The target is a DUF4347 domain-containing protein from Cystobacter.

Target sequence: MLIICTRDNRVRNYPNSANTWGTVVAMNAANGPQAATQELQTLIGRLGPNEPLCLSAHGNDEEIGDEQSGGNNWGWSVNDIAGILRNSAPAGYSGPILIHACMEKVENFTARLALALEGQNVLNGVWIYGTNRDMDCSEGYPRPTKLDDNAALQSTRVGSQSTRGS

Starting minibinder sequence: MPLTPEERAARRRRVMREWLAPLGIPYEVYARRAAALGDKGNGKMTPELIALVRQLYAERLAAERGEPPPPFQ

Every structure and outcome here is a computer prediction, and none has been confirmed by experiment.

What happens in the first round if the binder takes two swaps, Trp19 to Tyr and Met45 to Phe? Trp19 rests against the target's Val78, Arg112 and Leu115 and hydrogen-bonds to the Arg112 backbone. Met45 touches target Asn108 and Arg112, with a hydrogen bond from its backbone to Asn108.

Prediction: The variant is expected to be a weaker binder, so the starting design remains the baseline. It cannot be placed reliably on the target, and either swap could be responsible.

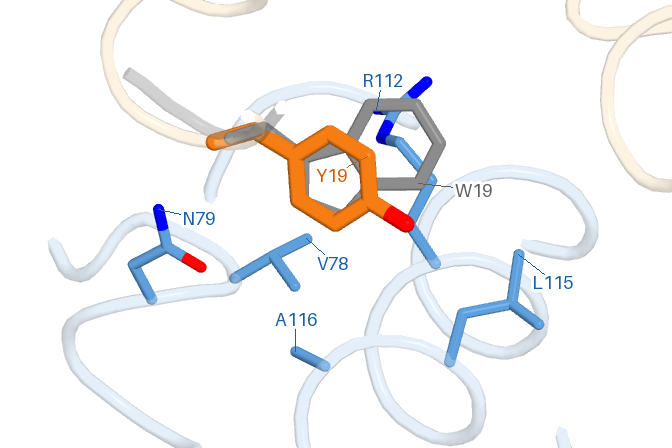
Trp19 to Tyr near target Val78, Arg112 and Leu115, with the old side chain gray, the new one orange and target residues blue. Only one of the repeated predictions is pictured each time, with dashes for its possible hydrogen bonds; the text goes by what most predictions agree on, which may be fewer bonds.

What about Gly43 to Phe, at a binder loop position with no consistent target contact?

Prediction: Predicted affinity rises sharply, and this design becomes the baseline. Phe43 lies against target Asp61 and Glu62, and the binder shifts. Its Met16, Met45 and Ile50 gain contacts with target Arg112, Ala111 and Leu115, respectively, while its Tyr57 leaves target Glu118. The ring probably supplies a packing surface that glycine cannot.

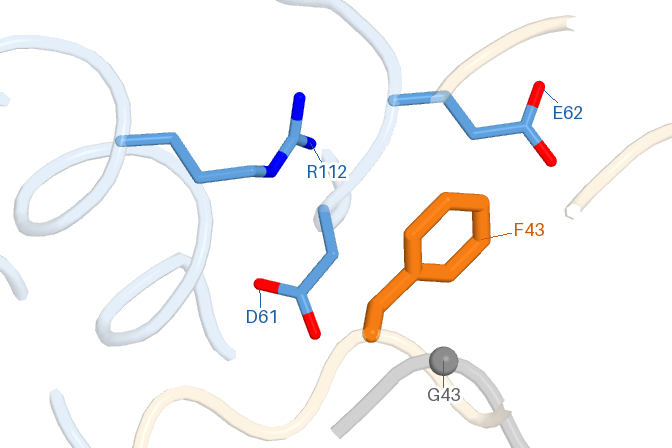
Gly43 to Phe near target Asp61, Glu62 and Arg112, with the old binder overlaid on the new pose.

How does Trp19 to Gln fare, replacing the ring in the binder's first helix that meets target Val78, Arg112 and Leu115?

Prediction: This design is predicted to bind far more weakly, and no dependable complex emerges. Glutamine can still donate a hydrogen bond, so the likelier loss is the broad ring covering this largely nonpolar patch.

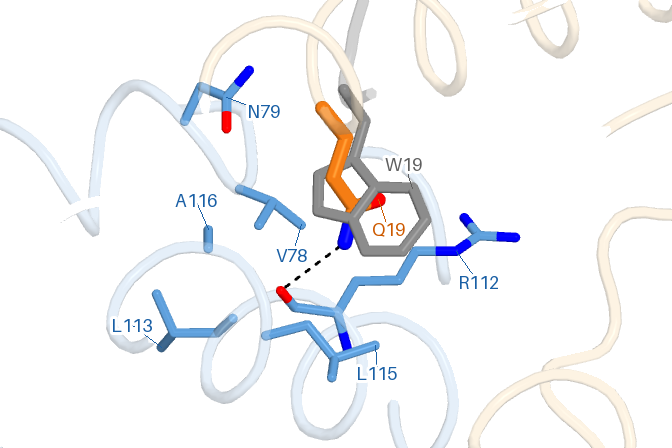
Trp19 to Gln beside target Val78, Arg112 and Leu115.

What follows from pairing Val15 to Pro with Phe43 to Leu? Val15, in the binder's first helix, touches target Glu62, while Phe43 touches both Asp61 and Glu62.

Prediction: The pair is predicted to diminish binding. Pro15 still meets Glu62, but Leu43 trades the ring's contacts for a backbone hydrogen bond to target Arg112. Binder Ile50 reaches target Ala111, and binder Arg11 loses its salt bridge to Glu62. Proline may strain the helix, or leucine may cover too little surface.

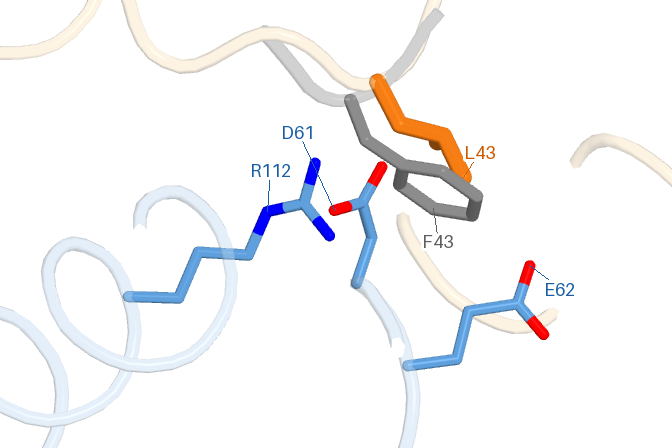
Phe43 to Leu beside target Asp61, Glu62 and Arg112.

Suppose Arg11 to Ile accompanies Trp19 to Gln? In the binder's first helix, Arg11 forms the salt bridge to target Glu62, and Trp19 covers target Val78, Arg112 and Leu115.

Prediction: Predicted affinity falls steeply, with no trustworthy placement of the binder. Gln19 alone already carries a large penalty, so this round says little about Ile11.

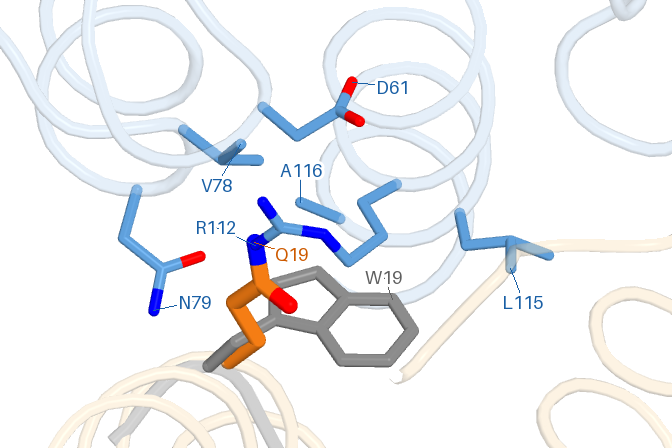
Trp19 to Gln near target Val78, Arg112 and Leu115, with the variant overlaid on the earlier pose.

What do Pro22 to Ala and Lys44 to Arg do at the edge of the interface? Pro22, in the binder's first helix, only grazes target Asn79, and its loop residue Lys44 just reaches target Asn108.

Prediction: The result is expected to be a much weaker binder. Ala22 still grazes Asn79, but Arg44 finds no lasting partner. The binder shifts, losing the Arg11 salt bridge, the Trp19 contact with target Val78 and the Phe43 contact with target Asp61. One or both original residues may help position the binder's main contacts.

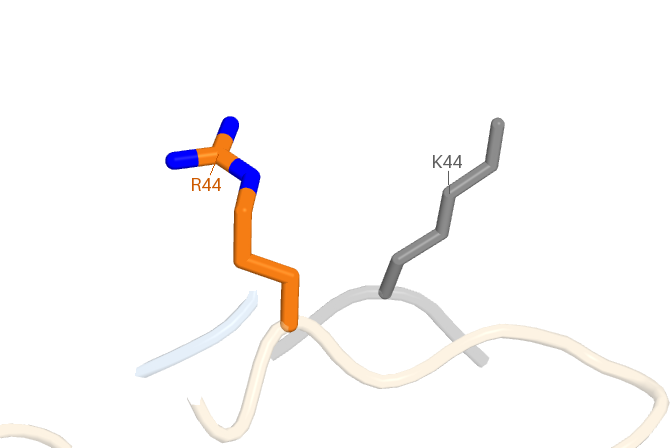
Lys44 to Arg, with the old binder overlaid on the new pose and no target residue close enough to draw.

How about Arg11 to Tyr together with Gln73 to Leu? Arg11 pairs with target Glu62, whereas Gln73, at the binder's tail, has no regular partner on the target.

Prediction: These swaps are predicted to diminish binding greatly, and the bound arrangement is uncertain. Losing the positive charge opposite Glu62 is a plausible cause, though the tail swap is not tested separately.

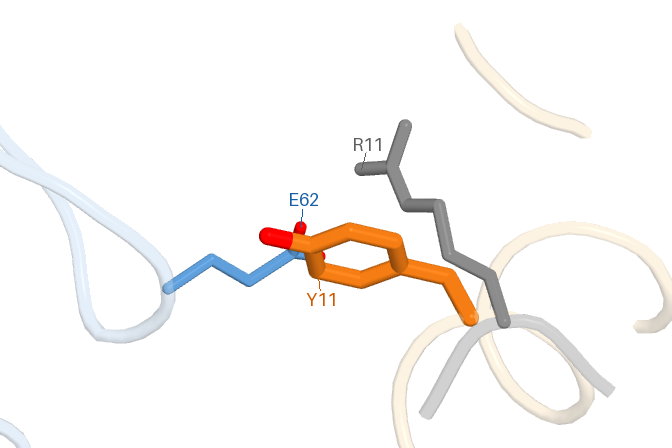
Arg11 to Tyr near target Glu62, with the variant overlaid on the earlier pose.

What if Trp19 to Tyr now comes with Lys44 to Val? Trp19 sits on target Val78, Arg112 and Leu115, and Lys44 brushes target Asn108.

Prediction: This variant is predicted to bind more weakly. Tyr19 keeps Val78 and Arg112 and adds a backbone hydrogen bond to target Asn79, but loses Leu115. Val44 skims Asn108 and Arg112. Among other changes, binder Phe43 gains a backbone hydrogen bond to Arg112 and leaves target Asp61. The new bonds may not repay the lost packing.

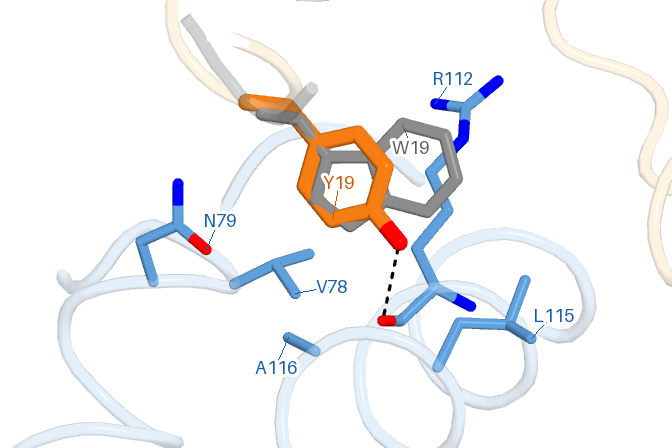
Trp19 to Tyr among target Val78, Asn79, Arg112 and Leu115.

And Trp19 to Phe with Asp39 to Tyr? Trp19 covers the same patch and hydrogen-bonds to the backbone of target Arg112, while Asp39, in a binder loop, makes no consistent target contact.

Prediction: The pair is predicted to boost binding, and both swaps join Phe43 in the baseline. Phe19 keeps target Arg112 and Leu115 but gives up Val78 and the hydrogen bond, and Tyr39 finds no steady partner. Binder Phe43 gains packing and a backbone hydrogen bond with Arg112, and binder Ile50 reaches target Ala111. A compact nonpolar ring may let these neighbors settle better, although Tyr39 could contribute indirectly.

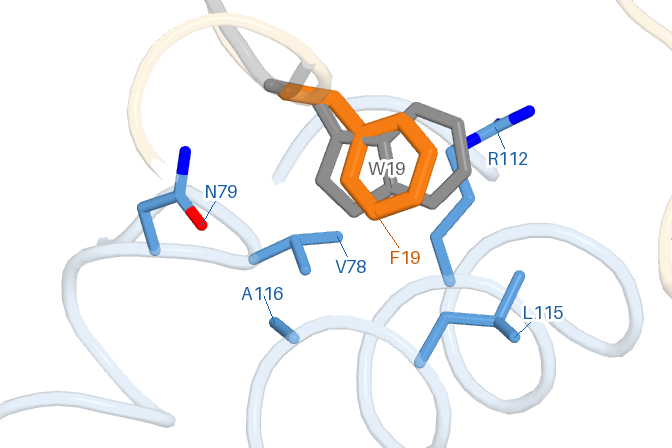
Trp19 to Phe among target Val78, Arg112 and Leu115.

What comes of Glu18 to Leu, given that this residue in the binder's first helix bonds to target Asn79 through its backbone?

Prediction: Predicted affinity falls. Leu18 keeps the hydrogen bond, yet binder Phe43 loses its packing against target Asp61 and Arg112. The local contacts do not explain that distant change.

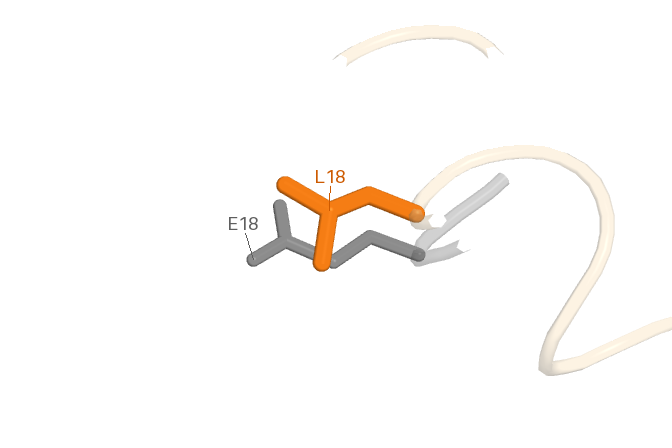
Glu18 to Leu, with no target residue close enough to draw.

Where do Met16 to Ser and Ile50 to His lead? Met16, in the binder's first helix, leans on target Arg112, and Ile50, in its third, nestles against target Ala111, Leu115 and Thr163.

Prediction: The design is expected to be a far weaker binder, and its position on the target is unresolved. Both swaps replace nonpolar packing groups with more polar ones, which probably suits this surface poorly, but their shares cannot be separated.

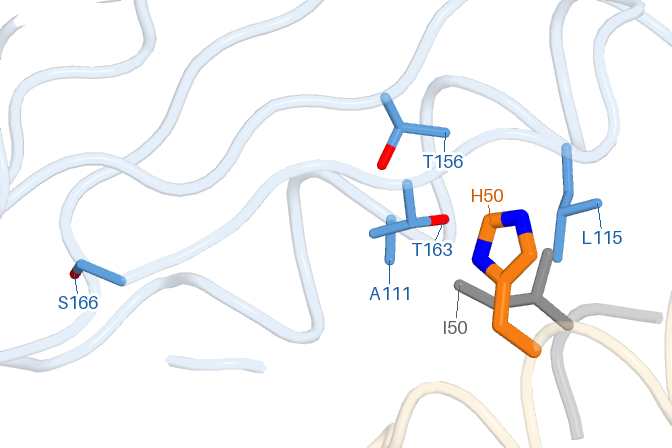
Ile50 to His near target Ala111, Leu115 and Thr163.

What is the effect of Met45 to Leu plus Tyr57 to Phe? Binder Met45 touches target Asn108, Ala111 and Arg112. Tyr57, in the binder's third helix, touches target Gly119 and hydrogen-bonds to its backbone.

Prediction: The variant is predicted to bind more weakly. Leu45 keeps the backbone bond to Asn108 but stops packing against it, and Phe57 touches Gly119 without a hydrogen bond. Salt bridges rearrange, while binder Met16 leaves Arg112 and binder Phe43 leaves target Asp61. Methionine's reach, tyrosine's hydroxyl or both may matter.

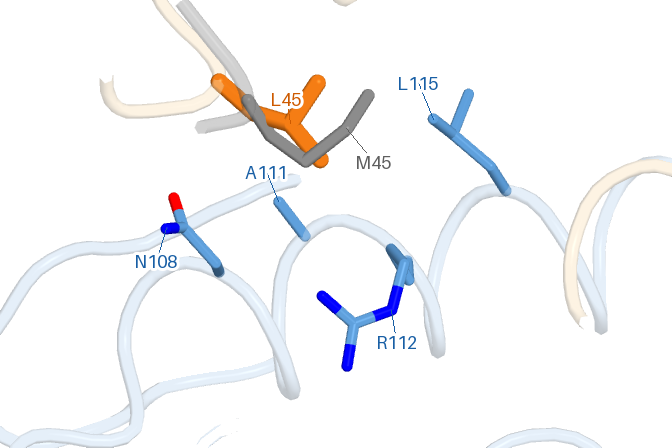
Met45 to Leu beside target Asn108, Ala111 and Arg112.

How does the binder's third helix respond to Arg54 to Tyr? Arg54 lies along target Leu115, Glu118 and Ser160, forms a salt bridge with Glu118 and hydrogen-bonds to the backbone of target Arg157.

Prediction: Predicted affinity falls a long way, and no reliable bound structure results. A rigid, neutral ring presumably cannot reproduce arginine's combination of reach, charge and hydrogen bonding.

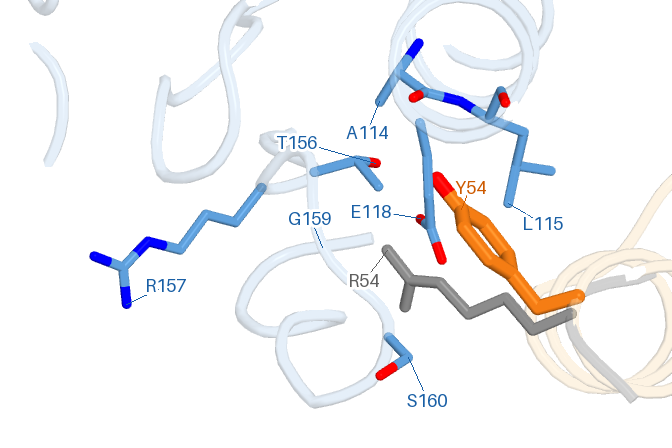
Arg54 to Tyr near target Leu115, Glu118 and Arg157, with the variant overlaid on the earlier pose.

What happens with Leu23 to Gly and Phe43 to Leu? Leu23, in the binder's first helix, lightly touches target Leu115 and Gly119. Phe43 rests on target Asp61 and Arg112, bonding to the latter through its own backbone.

Prediction: Together they are predicted to diminish binding severely. Gly23 makes no lasting contact, and Leu43 only skims target Asp61, Asn108 and Arg112. The binder shifts, and its Met16, Ile50 and Tyr57 lose interactions. Glycine may loosen the helix while the missing ring weakens the loop's hold.

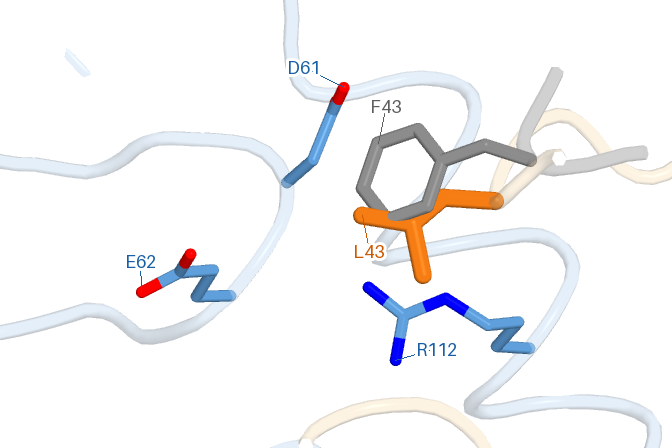
Phe43 to Leu near target Asp61, Glu62 and Arg112.

What about Leu23 to Ala alone, changing the side chain that brushes target Leu115 and Gly119?

Prediction: This is expected to be a weaker binder. Ala23 has no steady contact, binder Phe19 gains target Ala116, and binder Tyr57 moves its hydrogen bond from Gly119 to the Leu115 backbone. Leucine's bulk may keep its neighbors in place.

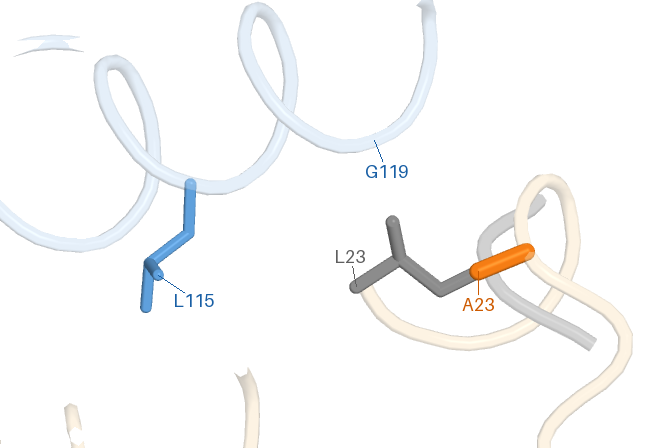
Leu23 to Ala beside target Leu115 and Gly119.

How does Met45 to Trp play out where the binder's loop meets target Asn108, Ala111 and Arg112?

Prediction: The design is predicted to bind much more weakly and cannot be positioned with confidence. Taken with the earlier paired swaps to Phe and Leu, this suggests a space suited to a slender, flexible chain.

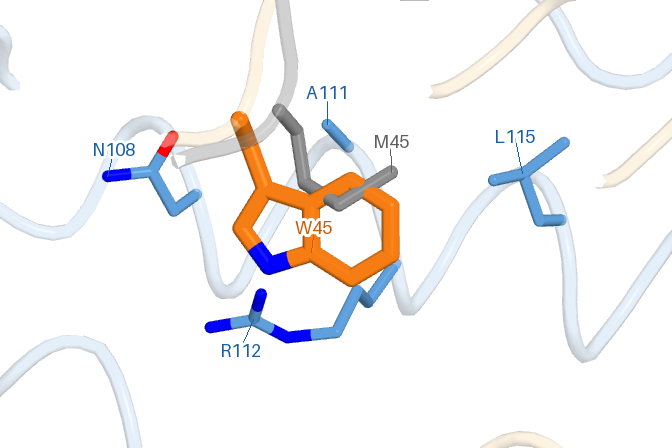
Met45 to Trp near target Asn108, Ala111 and Arg112, with the variant overlaid on the earlier pose.

What does Phe19 to Val do, exchanging the ring on target Arg112 and Leu115 for a small branched group?

Prediction: Predicted affinity falls sharply, leaving no dependable picture of the contacts. Valine is nonpolar but probably too short to span the patch.

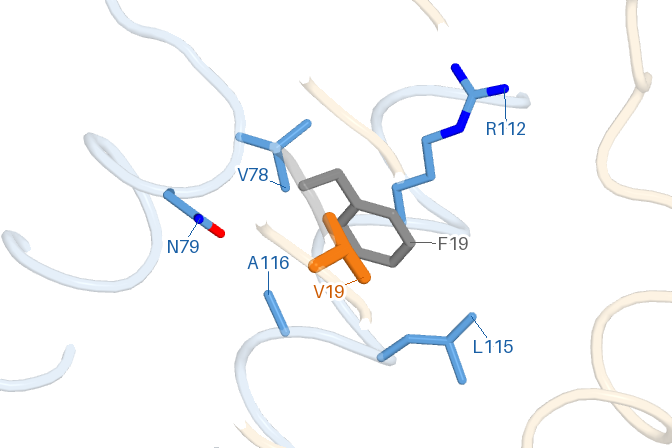
Phe19 to Val among target Val78, Arg112 and Leu115.

And Phe19 to Leu, which offers a longer chain than valine to the ring's target partners, Arg112 and Leu115?

Prediction: This too is expected to be a far weaker binder. Leu19 reaches both partners and target Ala116, but binder Phe43 loses its packing and hydrogen bond with Arg112. The binder's Arg11 salt bridge moves from target Glu62 to Glu104, and its Arg14 takes over Glu62. A flat ring at position 19 may hold Arg112 where the loop can meet it.

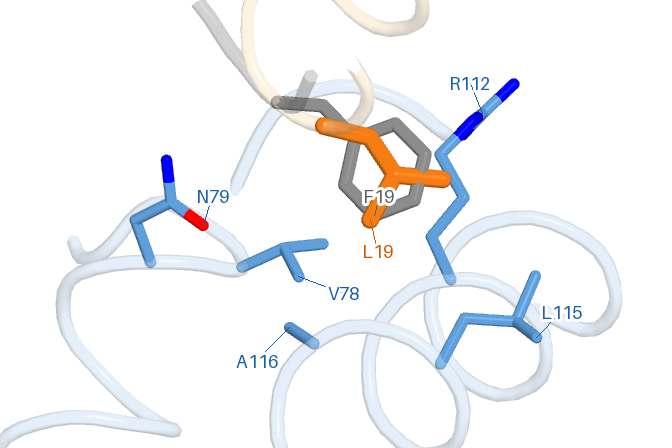
Phe19 to Leu beside target Arg112, Leu115 and Ala116.

What results from Glu18 to Gln with Phe19 to Gln? The backbone of Glu18 bonds to target Asn79, and Phe19 covers target Arg112 and Leu115.

Prediction: The pair is predicted to diminish binding greatly, with no convincing complex. The earlier round with Gln19 alone points to the lost ring, though Gln18 may add to the cost.

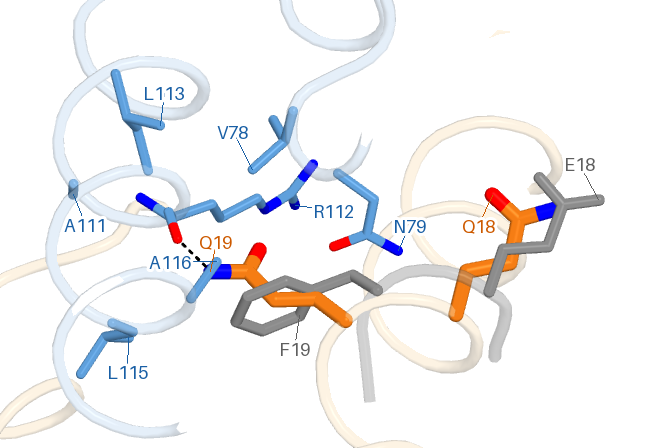
Phe19 to Gln and Glu18 to Gln near target Asn79, Arg112 and Leu115.

The best design overall carries Gly43 to Phe, Trp19 to Phe and Asp39 to Tyr. Its interface is modelled with confidence, and it is predicted to bind far more tightly than the starting design.

Final sequence: MPLTPEERAARRRRVMREFLAPLGIPYEVYARRAAALGYKGNFKMTPELIALVRQLYAERLAAERGEPPPPFQ

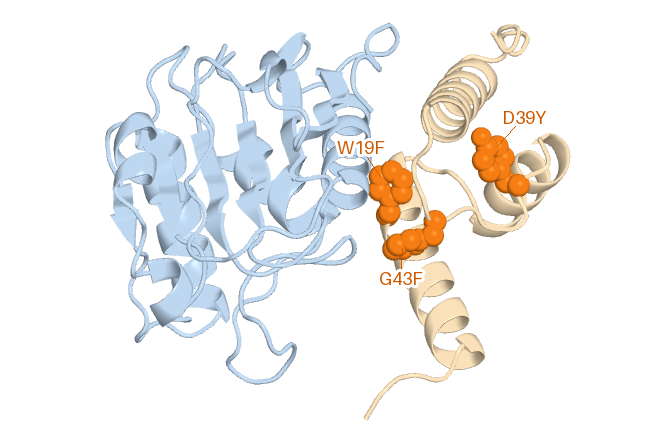
The whole final complex, with the target pale blue, the binder pale orange and side chains that differ from the start as orange spheres.

So what does this target want from a binder? The predictions favor nonpolar packing around the target helix bearing Ala111, Arg112 and Leu115. On the binder, that means phenylalanine at 19, a flexible methionine at 45, and nonpolar support from Met16, Leu23 and Ile50. They also favor a ring at binder position 43, against target Asp61 and Arg112, the only gain traced to a single swap. Tyr39 comes along without a demonstrated role.

Around that core, the predictions favor matched polar partners: binder Arg54 with target Glu118 and, on the less certain evidence of paired swaps, binder Arg11 with target Glu62 and binder Tyr57 with the backbone of target Gly119. They disfavor glutamine or aliphatic side chains at binder position 19, a bulky ring at 45, a shortened side chain at 23, and polar replacements at 16 and 50 together. They also advise care with binder Glu18, Pro22 and Lys44, where side chains make little contact yet the swaps tried, alone or paired, lower predicted affinity.